# Fitting a nanobody to a HicA family toxin

How can a binder grip a surface that mixes charges with small, exposed loop residues? Polar groups that lose their water need new partners, while alanine and glycine offer little side chain to hold. This site, on a bacterial HicA family toxin from a type II toxin-antitoxin system, posed both problems.

Target sequence: MGLTLKLREAERLLRRLGWEQAGDAKDLIWLYRAADGRMLLRTRMSKGRGDMKGNVASKFRAQLRLTEAEMREALADRLNDEDYLALLHRKGLA

Starting nanobody (VHH): QVQLQESGGGLVEAGGSLRLSCLGSGLTDEIKMNGWFRQAPGKEREFVASIRISTRYTNYADSVKGRFTISRDNAKNTVYLQMSSLKPEDTAVYYCAGFLPGYGQVWGQGTQVTVSS

Co-folded model of the target and the binder:
Amino acid sequence: MGLTLKLREAERLLRRLGWEQAGDAKDLIWLYRAADGRMLLRTRMSKGRGDMKGNVASKFRAQLRLTEAEMREALADRLNDEDYLALLHRKGLA
Amino acid sequence: QVQLQESGGGLVEAGGSLRLSCLGSGLTDEIKMNGWFRQAPGKEREFVASIRISTRYTNYADSVKGRFTISRDNAKNTVYLQMSSLKPEDTAVYYCAGFLPGYGQVWGQGTQVTVSS
């Protein structure tokens, strides 16, 4: 059984963590920049209503470099943008 | 379509303060993150401070933490760097940066800051 995540919730999460859409609002690519502006991470997310199912949701989480526990904290609004960057730094990714 | 212009540089005594400004013009709503960088002669450009516009989260290089503050006035489309407790090693050309969606970025022409001992 994989994580199920509503697309609108995923978008809100990306914005809360400091991710940005590449280009205009039609773009499916999201990017994350380090504090110094370097492009560090990328994920692709479908638009519209609906859910990310199983494998897709797990890949999304992995692209955010989050464990399942960290993802639960982020979805519960207990991991903000400051926490996320610190977490990436601790993982040696930032 | 987006241009940045720094101002406020100059000569200042060690221990002094200075405020740099970075005025944006054009399609500035596309900027997602602003930053300040600096480059001393013979050295590579280095990160000083940044602010994510959507979250307002700020970051600083260790060498300036507690002494410098980045801020943004959205109504004036201006980014500031308030520098305090200045040291001779802060001497550099300071550049304002704007990071656009995707890989786009824009830079100002730079303003010289010289800190005398």

Numbering runs sequentially along each chain, without an antibody numbering scheme. The site included the target's strand residues Y32 and R33, the loop from A34 to G37, and the acidic helix residues D81 and E82. All structures and binding effects here were computed, and none was measured. Each candidate was made from, and compared with, the best design so far, called the reference. All mutations were in the binder.

## 1. K32P

Computed binding went up with K32P in CDR1. Lysine had rested against the target's E20, and proline kept that contact, so a positive charge was evidently unnecessary here. Proline may have stiffened the loop in a useful shape, though the contacts did not explain the gain. This candidate became the reference.

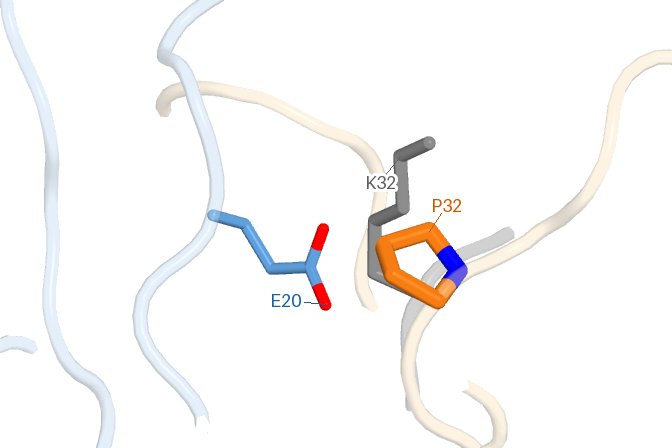
K32P beside target E20, with the old side chain in gray, the new one in orange and target residues in blue. Throughout, dashed lines are the polar contacts of just the one model drawn; some don't hold up in repeat predictions, and the text doesn't count them.

## 2. R52L and P101Y

R52L in CDR2, together with P101Y in CDR3, sent computed binding far down. No reliable pose emerged. Binder R52 had touched target G18 and Y32 and hydrogen-bonded to Y32 and the R33 backbone, bonds that a leucine side chain cannot make. P101 had only grazed target Q21 and A22. Losing the arginine was a plausible cause, but the bulky tyrosine could also have contributed.

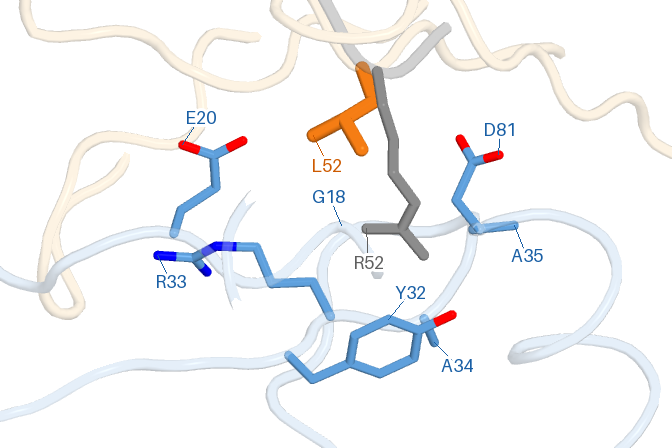
R52L among target residues including G18, Y32, R33 and D81.

## 3. P32D and R52N

Computed binding fell sharply when P32D was paired with R52N, and the complex could not be modelled with confidence. Aspartate replaced the proline beside target E20, inviting repulsion between acids. Asparagine can donate hydrogen bonds, but probably lacked arginine's reach toward target Y32 and R33. The two effects could not be separated.

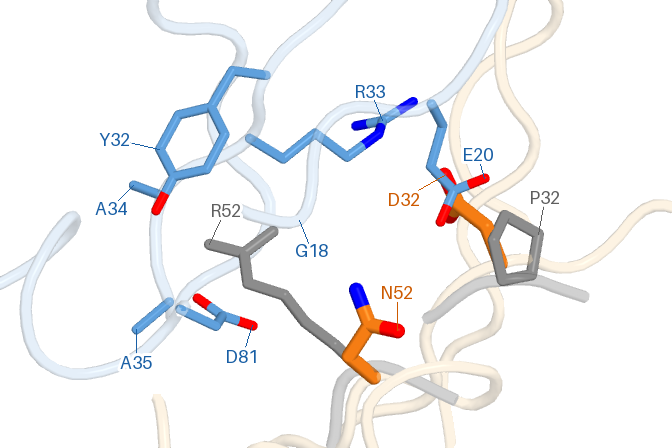
R52N and P32D laid onto the reference pose, near target E20, Y32 and R33.

## 4. S50Y

S50Y, alone in CDR2, brought a large drop in computed binding and left no dependable pose. Serine had hydrogen-bonded to the backbone of target A35. Tyrosine also carries a hydroxyl, but at the far end of a ring, which suggested that this close approach needed a short side chain.

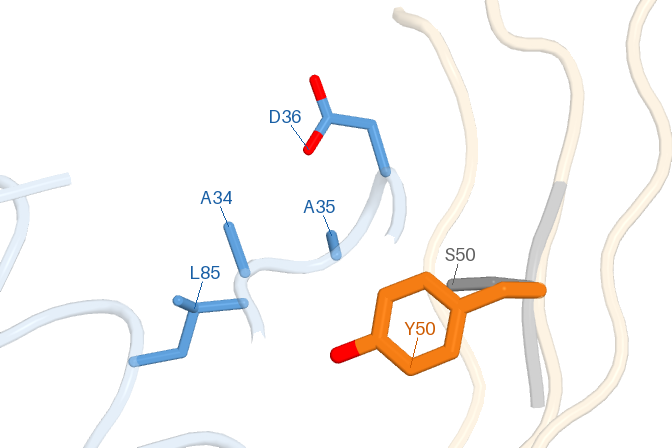
S50Y laid onto the reference pose, with target A34, A35, D36 and L85.

## 5. S50E and S54D

With S50E and S54D in CDR2, computed binding went down steeply. The binder's placement became uncertain. S50 had bonded to the target's A35 backbone and S54 to its E20. Both hydroxyl donors were replaced by carboxylates, which normally cannot donate and may have been repelled by target D36 and E20.

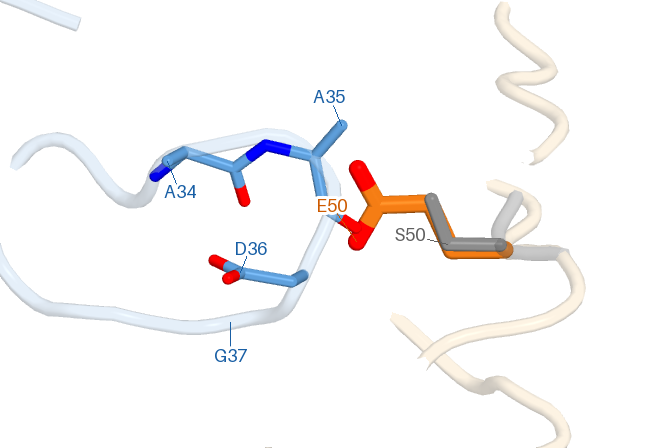
S50E laid onto the reference pose, beside the target loop from A34 to G37.

## 6. S50W and Q105Y

Combining S50W with the CDR3 mutation Q105Y lowered computed binding greatly, again without a credible pose. Q105 had merely brushed target R33, whereas S50 had supplied the hydrogen bond to target A35. Crowding by tryptophan would fit the other replacements at position 50, although an effect of Q105Y could not be excluded.

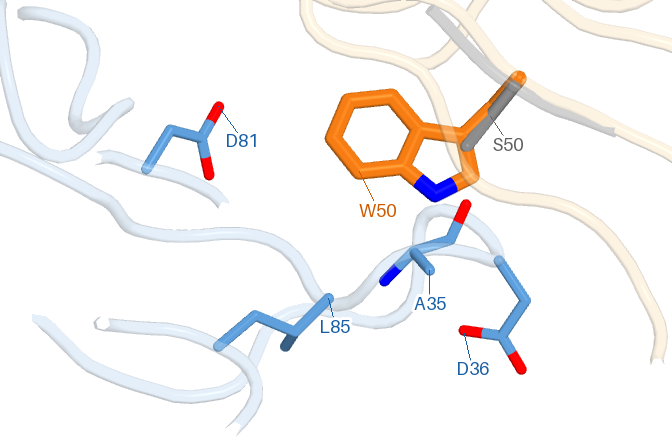
S50W laid onto the reference pose, with target A35, D36, D81 and L85.

## 7. N59F and P101A

N59F in CDR2 and P101A in CDR3 raised computed binding. Asparagine had contacted target A35, and phenylalanine also reached L85, plausibly shielding a nonpolar patch between loop and helix. Alanine kept only a glancing contact with target Q21, while binder R52 gained contact with target D81. The ring offered an appealing explanation, but neither mutation was tested alone. Both entered the reference.

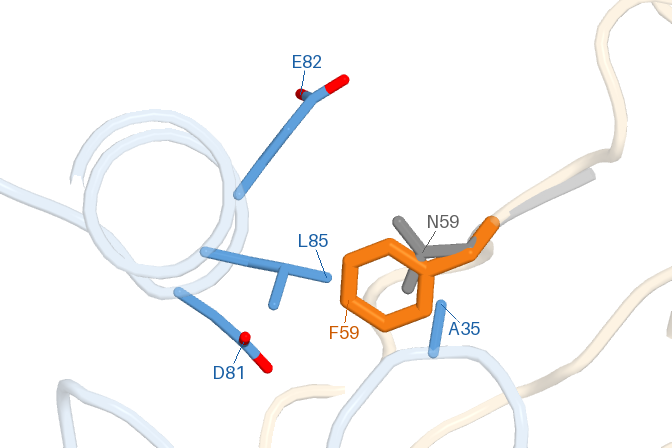
N59F near target A35, D81, E82 and L85.

## 8. M33I and Y57S

Computed binding held about steady with M33I in CDR1 and Y57S in CDR2. Isoleucine kept methionine's contact with target R33 but lost A35 and G37. Tyrosine had lain along target N80, D81 and E82, hydrogen-bonding to N80; serine bonded to D81 and touched E82.

Binder R52 gained a hydrogen bond to the target's G18 backbone but lost packing against D81, and the backbone of binder Y103 bonded to target R33. Gains and losses may have cancelled. The reference was retained.

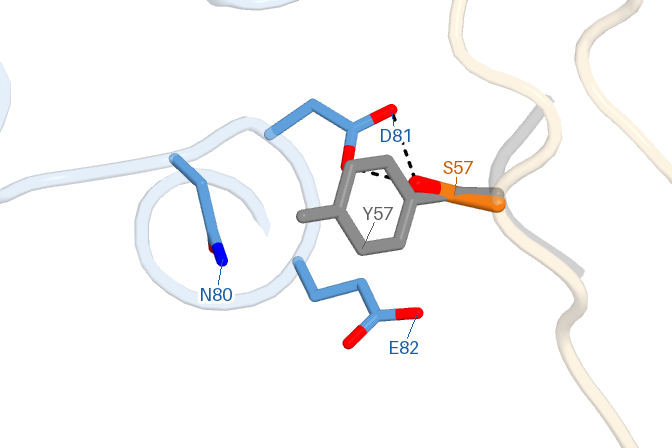
Y57S beside target N80, D81 and E82.

## 9. F99I

The CDR3 mutation F99I drove computed binding far down. Isoleucine still touched target R33 and G37, as phenylalanine had. However, target R33 lost its contact with binder M33 and its hydrogen bond to the backbone of binder G104. A flat aromatic ring, well suited to lying against arginine, may have held R33 in place for these partners.

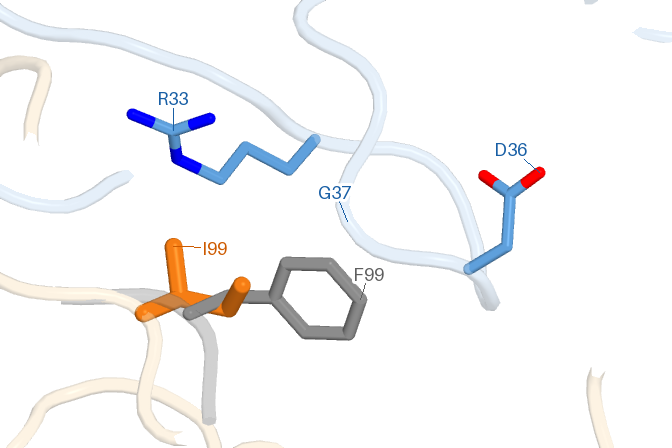
F99I with target R33, D36 and G37.

## 10. R52S and Y57H

A steep fall in computed binding followed R52S and Y57H. No pose could be trusted. In this reference, binder R52 formed a salt bridge with target D81 as well as its bonds to Y32 and R33, a span that serine could hardly cover. Histidine also replaced the tyrosine along target N80 to E82, so the cause remained ambiguous.

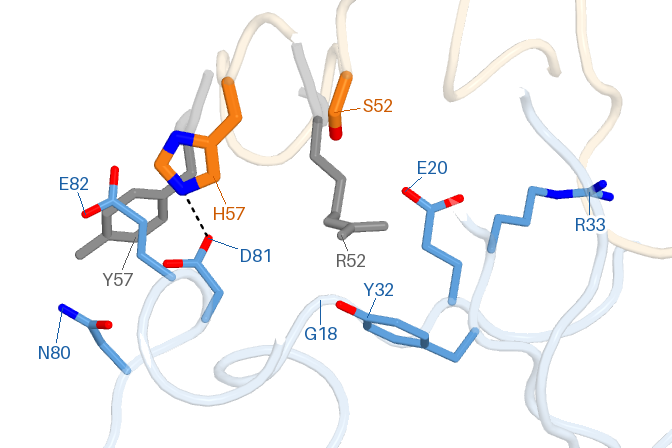
Y57H and R52S among target residues including Y32, R33, N80, D81 and E82.

## 11. F99S

Computed binding went down with F99S. Serine still met target R33 but, unlike phenylalanine, missed G37. The backbone bond from binder G104 to target R33 disappeared, as did the contacts of binder Y57 with target N80. This again suggested a supporting role for the ring. The contacts did not reveal why serine cost less than isoleucine.

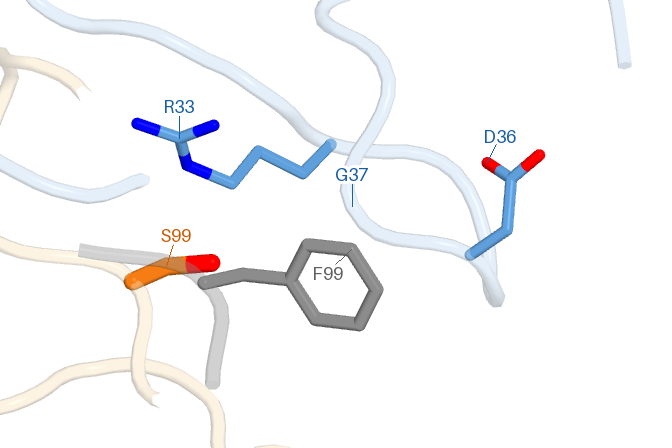
F99S with target R33, D36 and G37.

## 12. T55N and F59L

T55N and F59L, both in CDR2, took computed binding down by a wide margin and yielded no convincing pose. Threonine had nestled against target D81 and hydrogen-bonded to it, while phenylalanine had covered target A35 and L85. Even similar chemistry may have been insufficient once the shapes changed, though either mutation could have been responsible.

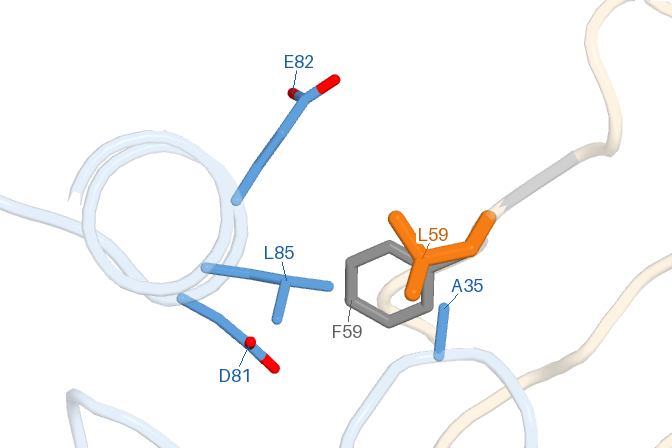
F59L laid onto the reference pose, with target A35, D81, E82 and L85.

## 13. F99N and G102D

Computed binding dropped heavily with F99N and G102D in CDR3. Asparagine kept contact with target R33 but lost G37. The glycine backbone had hydrogen-bonded to R33, whereas aspartate made no lasting target contact, despite its complementary charge. Binder M33 and G104 also lost their hold on R33. Removing the ring and restricting the backbone may both have disturbed the loop.

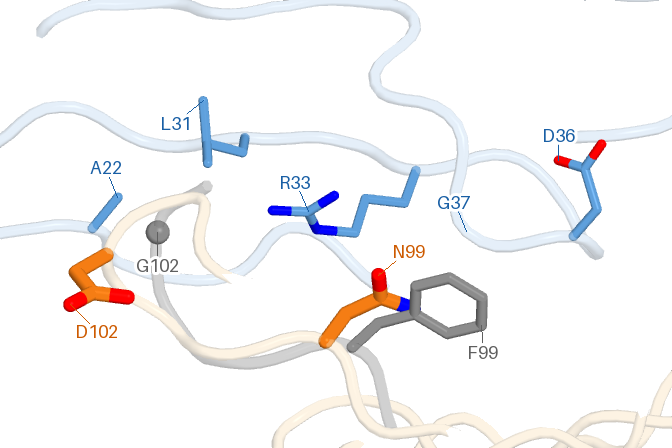
F99N and G102D near target A22, L31, R33, D36 and G37.

## 14. F59N and Y103F

F59N, combined with Y103F in CDR3, reduced computed binding. Restoring asparagine kept target A35 in reach but gave up L85, and binder R52 lost its packing against target D81. Phenylalanine at 103 touched target L31 and M39 just as tyrosine had. The lost contacts pointed toward position 59, without ruling out a role for the tyrosine hydroxyl.

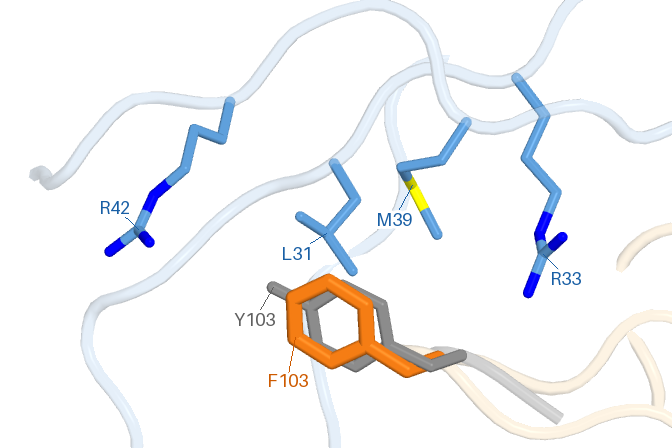
Y103F with target L31, R33, M39 and R42.

## 15. M33L and Y57S

With M33L and Y57S, computed binding went up. Leucine retained only target R33 from methionine's contacts. Serine traded tyrosine's hydrogen bond to target N80 for one to D81 and stayed against D81 and E82. Binder F59 now reached target E82, perhaps because the smaller neighbor left room.

Candidate 8 differed only in having isoleucine at 33, so leucine was the better partner for S57, possibly because it branches farther from the backbone. Both mutations were carried into the reference.

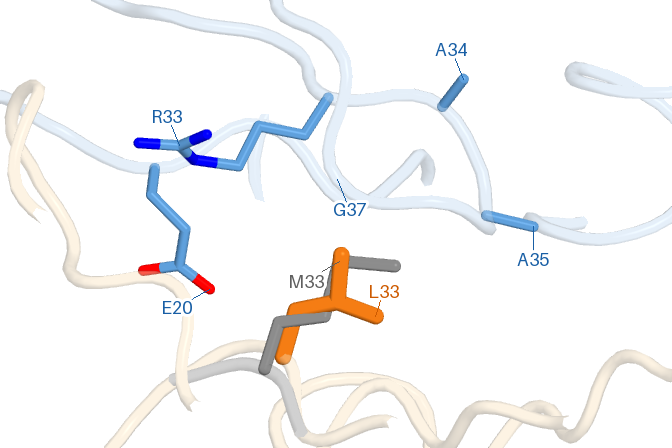
M33L among target E20, R33, A34, A35 and G37.

## 16. S57I and A101S

S57I and A101S moved computed binding down. Isoleucine stayed against target D81 and E82 but could not supply serine's hydrogen bond to D81, and binder F59 lost contact with E82. Position 101 remained peripheral, skimming target E20 and Q21 with either residue. A nonpolar group beside two acids was a plausible liability, though it was not isolated.

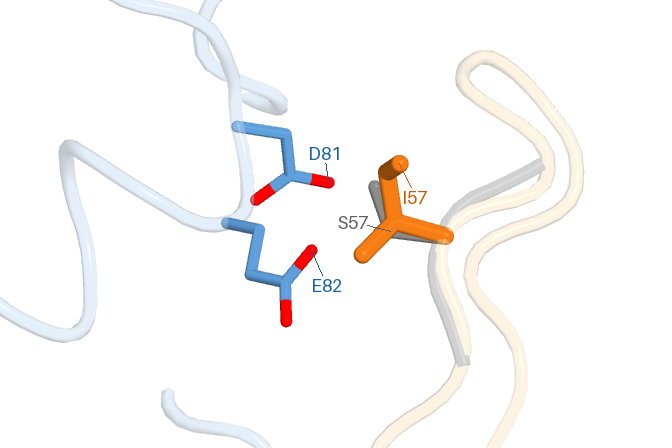
S57I beside target D81 and E82.

## What this target wants from a binder

Candidate 15 was the best design overall. It carried K32P, M33L, Y57S, N59F and P101A, and its computed binding was far above the start, with a confidently predicted interface.

Final sequence: QVQLQESGGGLVEAGGSLRLSCLGSGLTDEIPLNGWFRQAPGKEREFVASIRISTRSTFYADSVKGRFTISRDNAKNTVYLQMSSLKPEDTAVYYCAGFLAGYGQVWGQGTQVTVSS

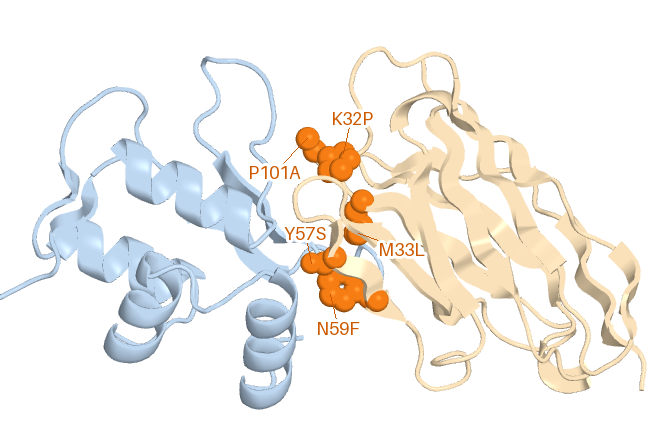
The final complex, with the target in pale blue, the binder in pale orange and side chains that differ from the start as orange spheres.

The predictions favored surrounding target R33 with an aromatic F99, a nonpolar L33 and the backbone of G102, Y103 and G104, while Y103 also covered target L31 and M39. At the target's A35 and D36, they favored a small hydrogen-bonding S50, supported by framework residues F37 and F47.

In CDR2, the preferred design used the long, positive R52 to link target G18, Y32, R33 and D81. Hydroxyls at binder positions 54, 55 and 57 met target E20 and D81, and aromatic F59 spanned target A35, E82 and L85. Proline at binder position 32 was favored over lysine.

The predictions argued against enlarging S50, removing the F99 ring, shortening R52 and placing acids near the target's acids. The last two cautions rested on paired mutations and were therefore less certain.